# An antibody Fv against a DUF3077 protein

The target was a DUF3077 domain-containing protein, or possibly one domain of it. Its site combined a largely hydrophobic stretch of strand and loop with a helical region rich in acidic residues.

Target sequence: MDILKKECVASVTLFDLRLSEGELMVYADCMRIIKERLCNSEIADLTVCESKEELSHFLEDMLDALKLVERQEYVPDRFKSF

Starting Fv: VH: QITLKESGPTLVKPTQTLTLTCTFSGFSLSKPFTRVSWIRQPPGKALEWLASILSDGSKENNPSLKSRLTVTKDTSKNQVVLTMTNMDPVDTATYYCARLPPFSSPINSSTIWGQGTLVTVSS VL: DIQMTQSPSSLSTSVGDRVTITCRASQDISNYLAWYQQKPGKAPKLLIYAASRLQSGVASRFSGSGSGTDFTFTISSLQPEDVATYFCQQYRDYPFTFGQGTKLEIK

The predicted pose of the binder on its target:
Amino acid sequence: MDILKKECVASVTLFDLRLSEGELMVYADCMRIIKERLCNSEIADLTVCESKEELSHFLEDMLDALKLVERQEYVPDRFKSF
Amino acid sequence: QITLKESGPTLVKPTQTLTLTCTFSGFSLSKPFTRVSWIRQPPGKALEWLASILSDGSKENNPSLKSRLTVTKDTSKNQVVLTMTNMDPVDTATYYCARLPPFSSPINSSTIWGQGTLVTVSS
Amino acid sequence: DIQMTQSPSSLSTSVGDRVTITCRASQDISNYLAWYQQKPGKAPKLLIYAASRLQSGVASRFSGSGSGTDFTFTISSLQPEDVATYFCQQYRDYPFTFGQGTKLEIK
């Protein structure tokens, strides 16, 4: 992961990042497993997310990016059934 | 589901202090990177941002209203409170609480506005 | 303060027509601009943020473009339910400021 740009906008720090398809898949797998194995109260206690629903929004962003991978045969089928 | 709702008086006399409460559910102000904002809209006119408060207690007020505005939070009640002093008939508007961009997370990118409450300032 | 100037102030057109609304910032706001729809008696609804990014659940006929000071909001094919007032908002700097709105009607 490369940090290309950092900017503060109205009290929010925004990052422009460069990520490979492999890095995206690692993050998607982590979110998927946490969503499968933890209940809402554990997610709220252990992460910045409040629920499975909130975590799913982050996962969906990763899955949407993975649809753009040039060689779709590199993307495991578990990311394509959502 | 995230919801926000404004409550408070609908009629205020000139010079009085307005206190409005935004009650929300489906998120917590103890959660990092959460912002709640107050916005008003005079009848038939443009929206005007009033103030914002963040989960860490930091706040920003519209400088055009100077020290008339105070925004506070009560995390235990899931409430944000706007206080506006020295009300005048020109302050008659619909008052909204809302979550505005910039967003710090995907769930925070959902713009949720309360339905608004009309506050009339009149003798 | 960053002023947002919106045009036109009102627009009347037919179902199926392409609608274009512009917004100009008094200084460079990069892409930190949002577009809202507001129906009478209702709160505003976010359609677009970051100048061009469509909010989740918003119909694909809505789009936005621009960067810096000049921004465009487009409805590719006007539908009856799109009758509303549309306005932009900059969020680059405090105080956040809004355009005065464009009232869209159907002939």

Numbering is sequential along each chain, rather than by an antibody scheme. Binder residues are marked HC (heavy chain) or LC (light chain), and unmarked residues belong to the target. All structures and binding effects here are computed predictions, not experimental measurements.

The target's strands presented E7, V9, V12 and L14 around a short loop, A10 and S11. A second loop, T47 to E50, linked helical I43 and A44 to helical E53, E54, H57, F58 and D61.

## CDR-H3 and the strand surface

The first variant combined HC P to L at position 102 with LC R to Y at position 92. Set against the starting Fv, the initial working design, it was predicted to be an equivalent binder. The proline in CDR-H3 had covered V9, A10 and V12, whereas leucine kept only V12. The tyrosine in CDR-L3 settled against V9, which arginine had only grazed. Elsewhere, HC R99 gained a salt bridge to E50 and LC Y32 lost E7, so gains and losses may have cancelled.

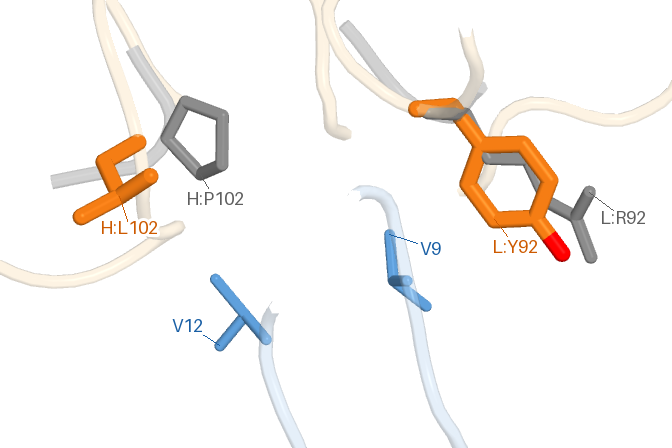
LC R to Y at 92 and HC P to L at 102 near V9 and V12, with the old binder overlaid on the new pose (old side chains gray, new orange, target blue). Here and below, any dashes link polar atoms that lie close in one sampled model; the text counts only contacts that most of the models share.

Once HC P to E at position 106 and LC Y to R at position 32 were introduced, the modelled binding was looser. The proline had rested on F58, while the CDR-L1 tyrosine had hydrogen-bonded to E7 and lain across V9 and L14. Charged side chains probably suited these nonpolar surfaces poorly, but the variant could not be placed reliably.

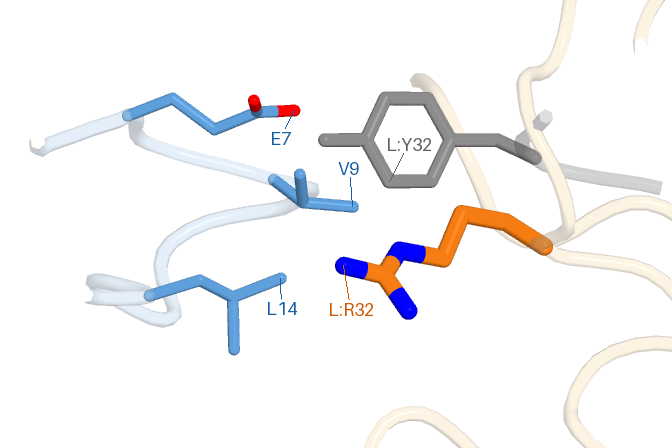
LC Y to R at 32, with E7, V9 and L14.

With HC S to L at position 105, LC Y to I at position 32 and LC R to W at position 92, the Fv was expected to bind worse. No dependable structure emerged. Of the original residues, only the tyrosine had made substantial contact, making its loss a reasonable but unproven cause.

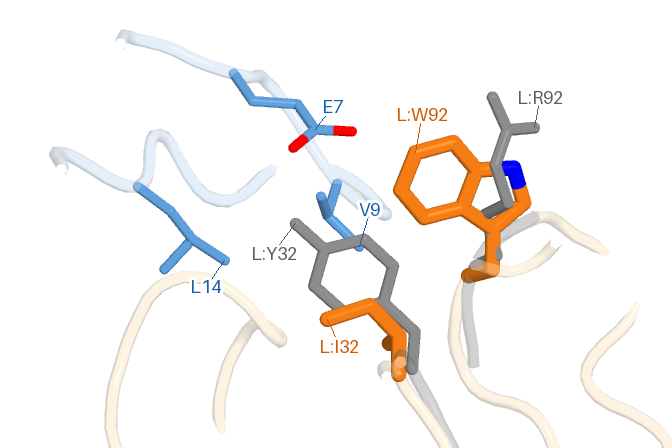
LC R to W at 92 and Y to I at 32, overlaid on the earlier pose near E7, V9 and L14.

Three HC replacements, R to K at position 35, S to A at position 104 and S to N at position 105, were predicted to preserve affinity. Lysine lost arginine's hydrogen bond to the A10 backbone, alanine drew back from V12, and asparagine only skimmed E54 and F58. That hydrogen bond appeared dispensable in this combination.

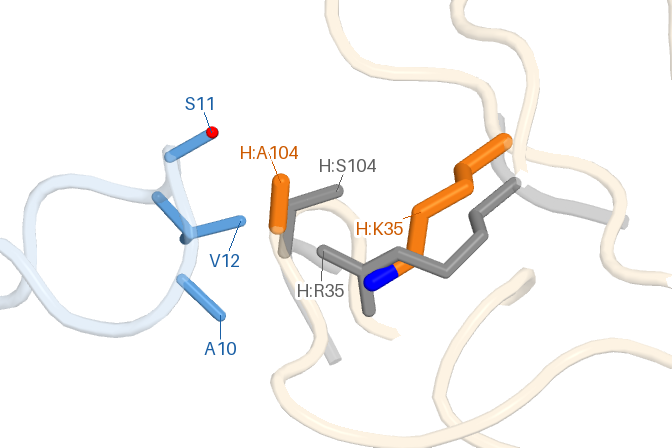
HC R to K at 35 and S to A at 104, with A10, S11 and V12.

The variant with HC I to T at position 107 bound about as well as the working design in the prediction. Both side chains lay against E54, and HC K31 added a contact with A44. A charged partner presumably offered little reward for isoleucine's extra hydrocarbon.

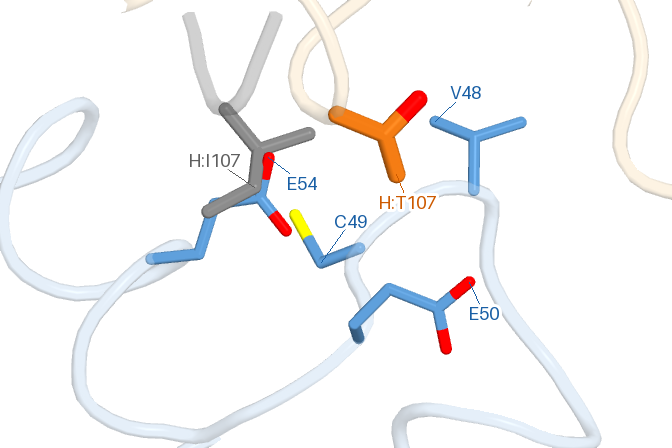
HC I to T at 107 near V48, C49, E50 and E54, with the old binder overlaid on the new pose.

HC S to D at position 104 gave a binder computed to be equivalent. Serine had sat against V12, but aspartate scarcely reached it, while HC F33 picked up V48. The serine's contact seemed minor or easily offset.

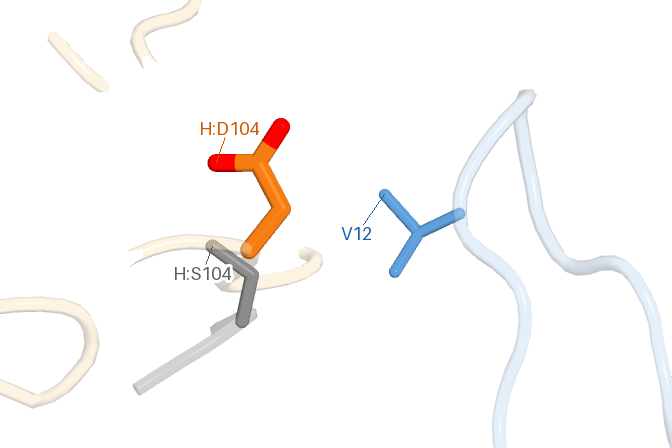
HC S to D at 104 beside V12.

After HC P to L at position 102 and HC I to S at position 107, the Fv was predicted to bind much as before. Leucine gave up the proline's contacts, serine only brushed E54 and F58, and LC Y32 released E7. Neighbours may have compensated, since HC F103 reached V12 and L14, and HC P106 reached D61.

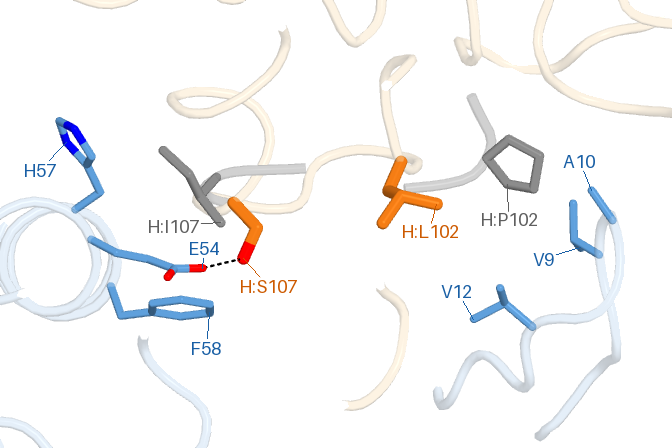
HC I to S at 107 and P to L at 102, with V9, A10, V12, E54, H57 and F58.

## CDR-L3 and the loop at A10

With LC Y to D at position 94 in place, the Fv was expected to bind far worse. Tyrosine had both covered A10 and hydrogen-bonded to its backbone. The variant's placement was uncertain, but a short, charged aspartate would plausibly lack both the reach and the nonpolar surface for that role.

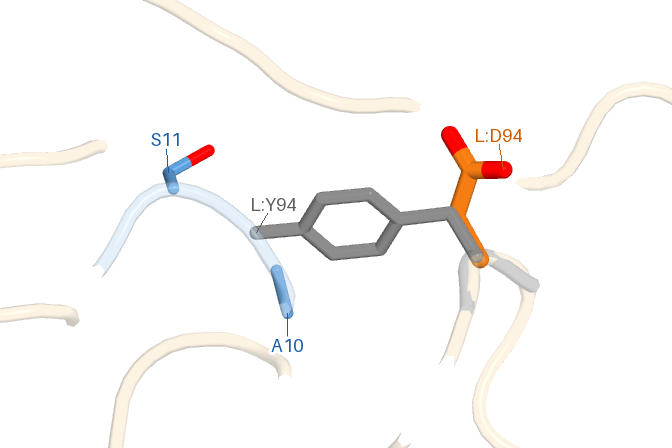
LC Y to D at 94, overlaid on the earlier pose near A10 and S11.

HC P to W at position 32, together with LC Y to V at position 94, was predicted to reduce affinity. The proline in CDR-H1 had fitted against V48, where tryptophan might have been too bulky, and valine had no hydroxyl to offer the A10 backbone. Without a trustworthy structure or separate variants, neither could be singled out.

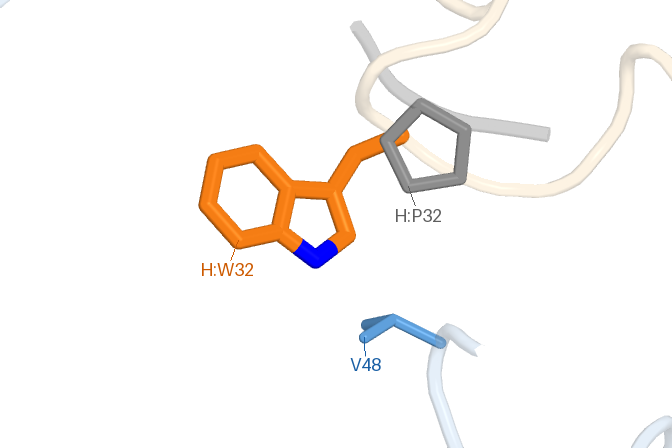
HC P to W at 32 beside V48.

Against the working design, LC F to I at position 96 gave weaker computed binding. Phenylalanine had been another ring against A10. No reliable arrangement was found for the variant, but the result suggested that hydrophobicity alone could not substitute for the ring's size and shape.

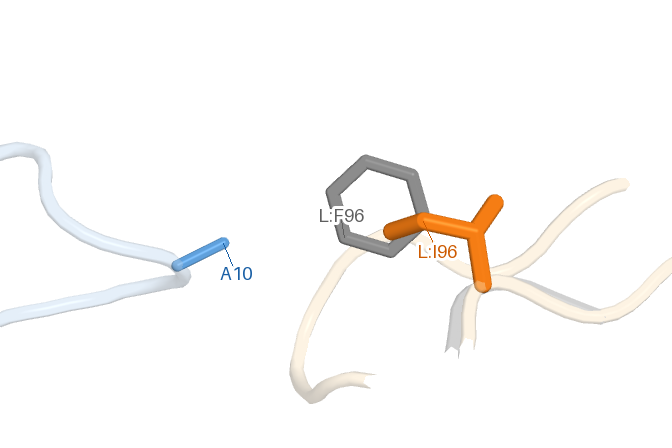
LC F to I at 96, overlaid on the earlier pose near A10.

The variant carrying HC R to I at position 35, HC S to I at position 104 and LC Y to R at position 32 was predicted to be a far weaker binder. It replaced partners of A10, V12, E7, V9 and L14 at once, and its own contacts remained unresolved. Disturbing so much of one surface may have left little room for compensation.

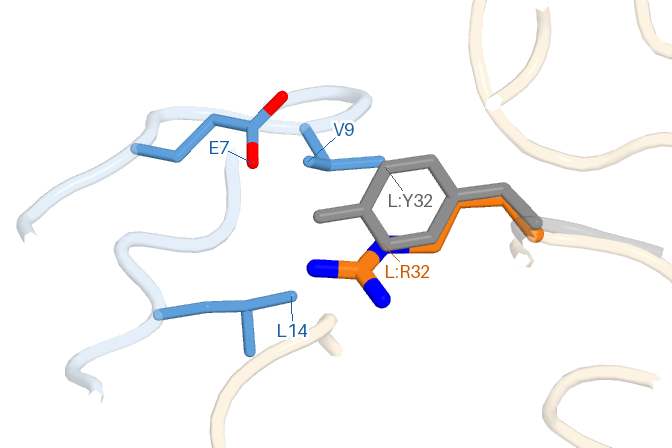
LC Y to R at 32, overlaid on the earlier pose near E7, V9 and L14.

## CDR-H3 between helix and strand

Once HC P to L at position 106 was introduced, the modelled Fv bound about as before. Leucine retained F58 and also met E54, apparently to little benefit. The starting Fv remained the working design.

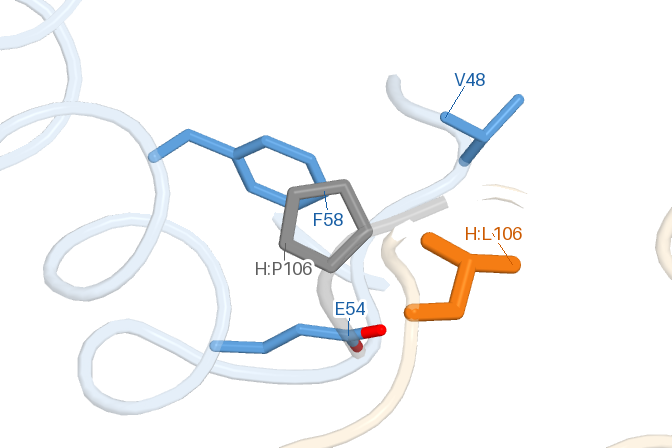
HC P to L at 106 near V48, E54 and F58, with the old binder overlaid on the new pose.

With HC P to R at position 101 and HC S to G at position 105, the Fv was expected to bind better, and it became the working design. Where proline had made no lasting contact, arginine formed salt bridges to E50 and E54 and a hydrogen bond to the V48 backbone. Glycine gave up serine's faint contact with F58.

The binder also shifted. HC R99 paired with E50 and HC F103 met E54 and F58, while HC P102 left V9 and A10, and HC P106 left F58. Charge complementarity was a likely contributor, although glycine's flexibility may have helped the loop rearrange.

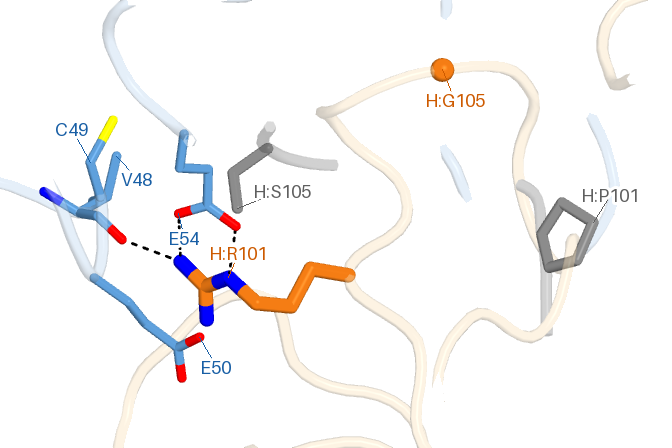
HC P to R at 101 and S to G at 105 near V48, C49, E50 and E54, with the old binder overlaid on the new pose.

HC F to M at position 33, L to F at position 54 and P to L at position 102 were together predicted to preserve the new working design's affinity. Position 33 stayed out of contact, the new CDR-H2 phenylalanine reached S11, and leucine kept the proline's contact with V12. Perhaps offsetting the gain, HC R35 lost its hydrogen bond to A10 and HC R101 its salt bridge to E50. The variant was not kept.

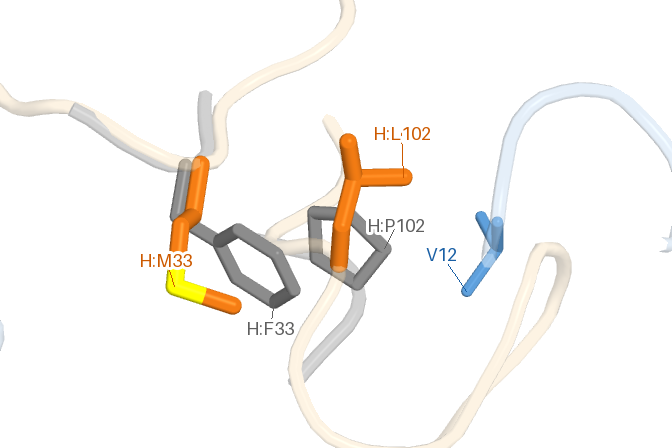
HC P to L at 102 and F to M at 33, with V12.

The variant with HC F to M at position 33, P to L at position 106 and I to S at position 107 bound more tightly in the prediction and became the working design. Leucine spread across V9, V12 and L14, where the proline had been disengaged. Methionine only grazed V12 and V48, and position 107 remained out of contact. HC L54 gained S11 and HC F103 gained V48, while HC K31 and HC R101 no longer lay against E50.

Covering the hydrophobic strand patch was the likeliest benefit, though the replacements were not separated. The same leucine had earlier faced the helix without advantage, suggesting that its value depended on the surrounding loop.

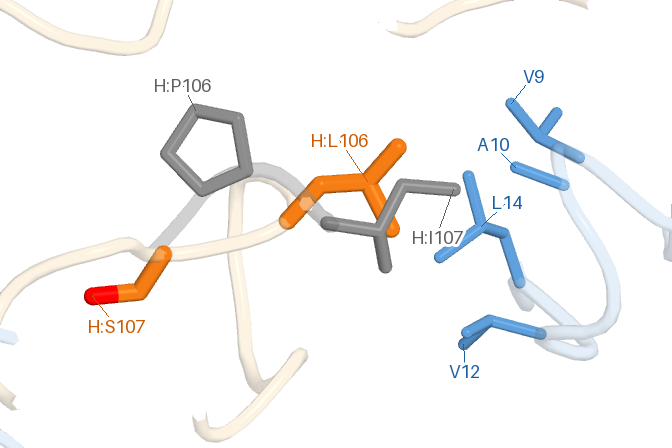
HC P to L at 106 and I to S at 107, with V9, A10, V12 and L14.

## Around V48 and across to the light chain

HC P to M at position 32, set against the working design, gave a weaker predicted binder. Proline's light touch on V48 disappeared, as did the HC L54 contact and an LC Y94 hydrogen bond with S11. Proline may have mattered more for shaping CDR-H1 than for direct contact.

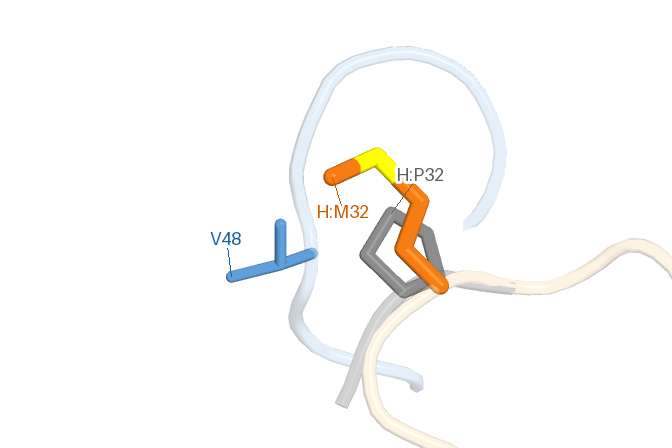
HC P to M at 32 beside V48.

After HC F to Y at position 103 and LC S to N at position 56, the modelled Fv bound more loosely. Tyrosine kept F58 and hydrogen-bonded to E54, but lost phenylalanine's packing against V48 and E54. Asparagine hydrogen-bonded to H57, which serine had scarcely reached. HC L54 also lost S11, and HC L106 lost V9. The new polar bonds, competing with water, probably did not repay the lost packing.

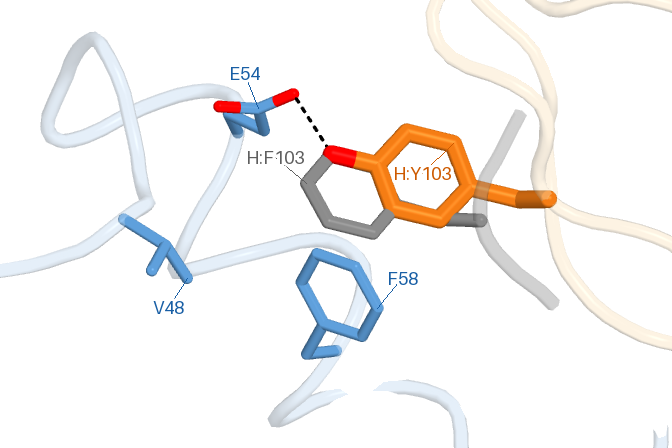
HC F to Y at 103, with V48, E54 and F58.

With LC Y to F at position 91 in place, the Fv was expected to bind better, and the replacement was kept. Tyrosine had brushed V9 and A10, and phenylalanine brushed only A10. These contacts did not explain the benefit of removing the hydroxyl.

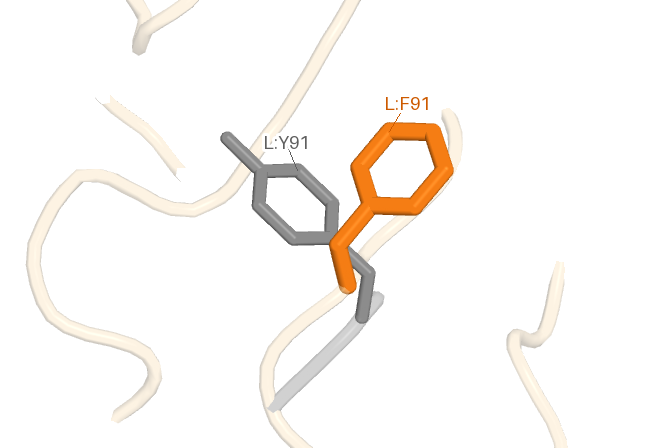
LC Y to F at 91, with no target residue near enough to be drawn.

## The whole interface

That variant was the best overall, predicted to bind far better than the start, with a confidently modelled interface. It carried HC M33, HC R101, HC G105, HC L106, HC S107 and LC F91.

Final Fv: VH: QITLKESGPTLVKPTQTLTLTCTFSGFSLSKPMTRVSWIRQPPGKALEWLASILSDGSKENNPSLKSRLTVTKDTSKNQVVLTMTNMDPVDTATYYCARLRPFSGLSNSSTIWGQGTLVTVSS VL: DIQMTQSPSSLSTSVGDRVTITCRASQDISNYLAWYQQKPGKAPKLLIYAASRLQSGVASRFSGSGSGTDFTFTISSLQPEDVATYFCQQFRDYPFTFGQGTKLEIK

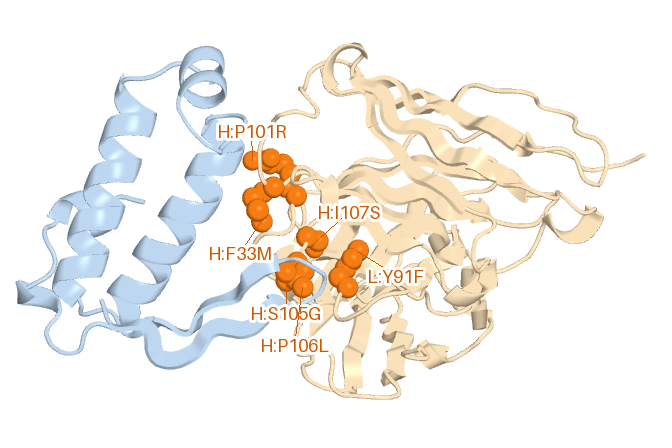
The final complex, with the target pale blue, the binder pale orange and side chains differing from the start as orange spheres.

On the acidic side of the site, the predictions favored positive side chains. HC R99 paired with E50, HC R101 with E54 and LC R53 with D61, while HC K31 hydrogen-bonded to the backbone of A44, T47 and C49. Among these charges, HC F103 supplied a nonpolar ring against E54 and F58.

On the strand side, they favored hydrophobic and aromatic cover. HC L106 spanned V9, V12 and L14, supported by HC P102 and LC Y32, with LC R92 pairing with E7. The rings of LC Y94 and LC F96 met A10, and single replacements gave direct evidence for both. Phenylalanine was also preferred to tyrosine at LC position 91.

The predictions argued against removing either ring at A10, especially by placing aspartate at LC position 94, and against replacing HC P32. Every variant lacking LC Y32 also fared worse, as did the one that traded packing at HC F103 for a hydrogen bond, although those replacements always came with others.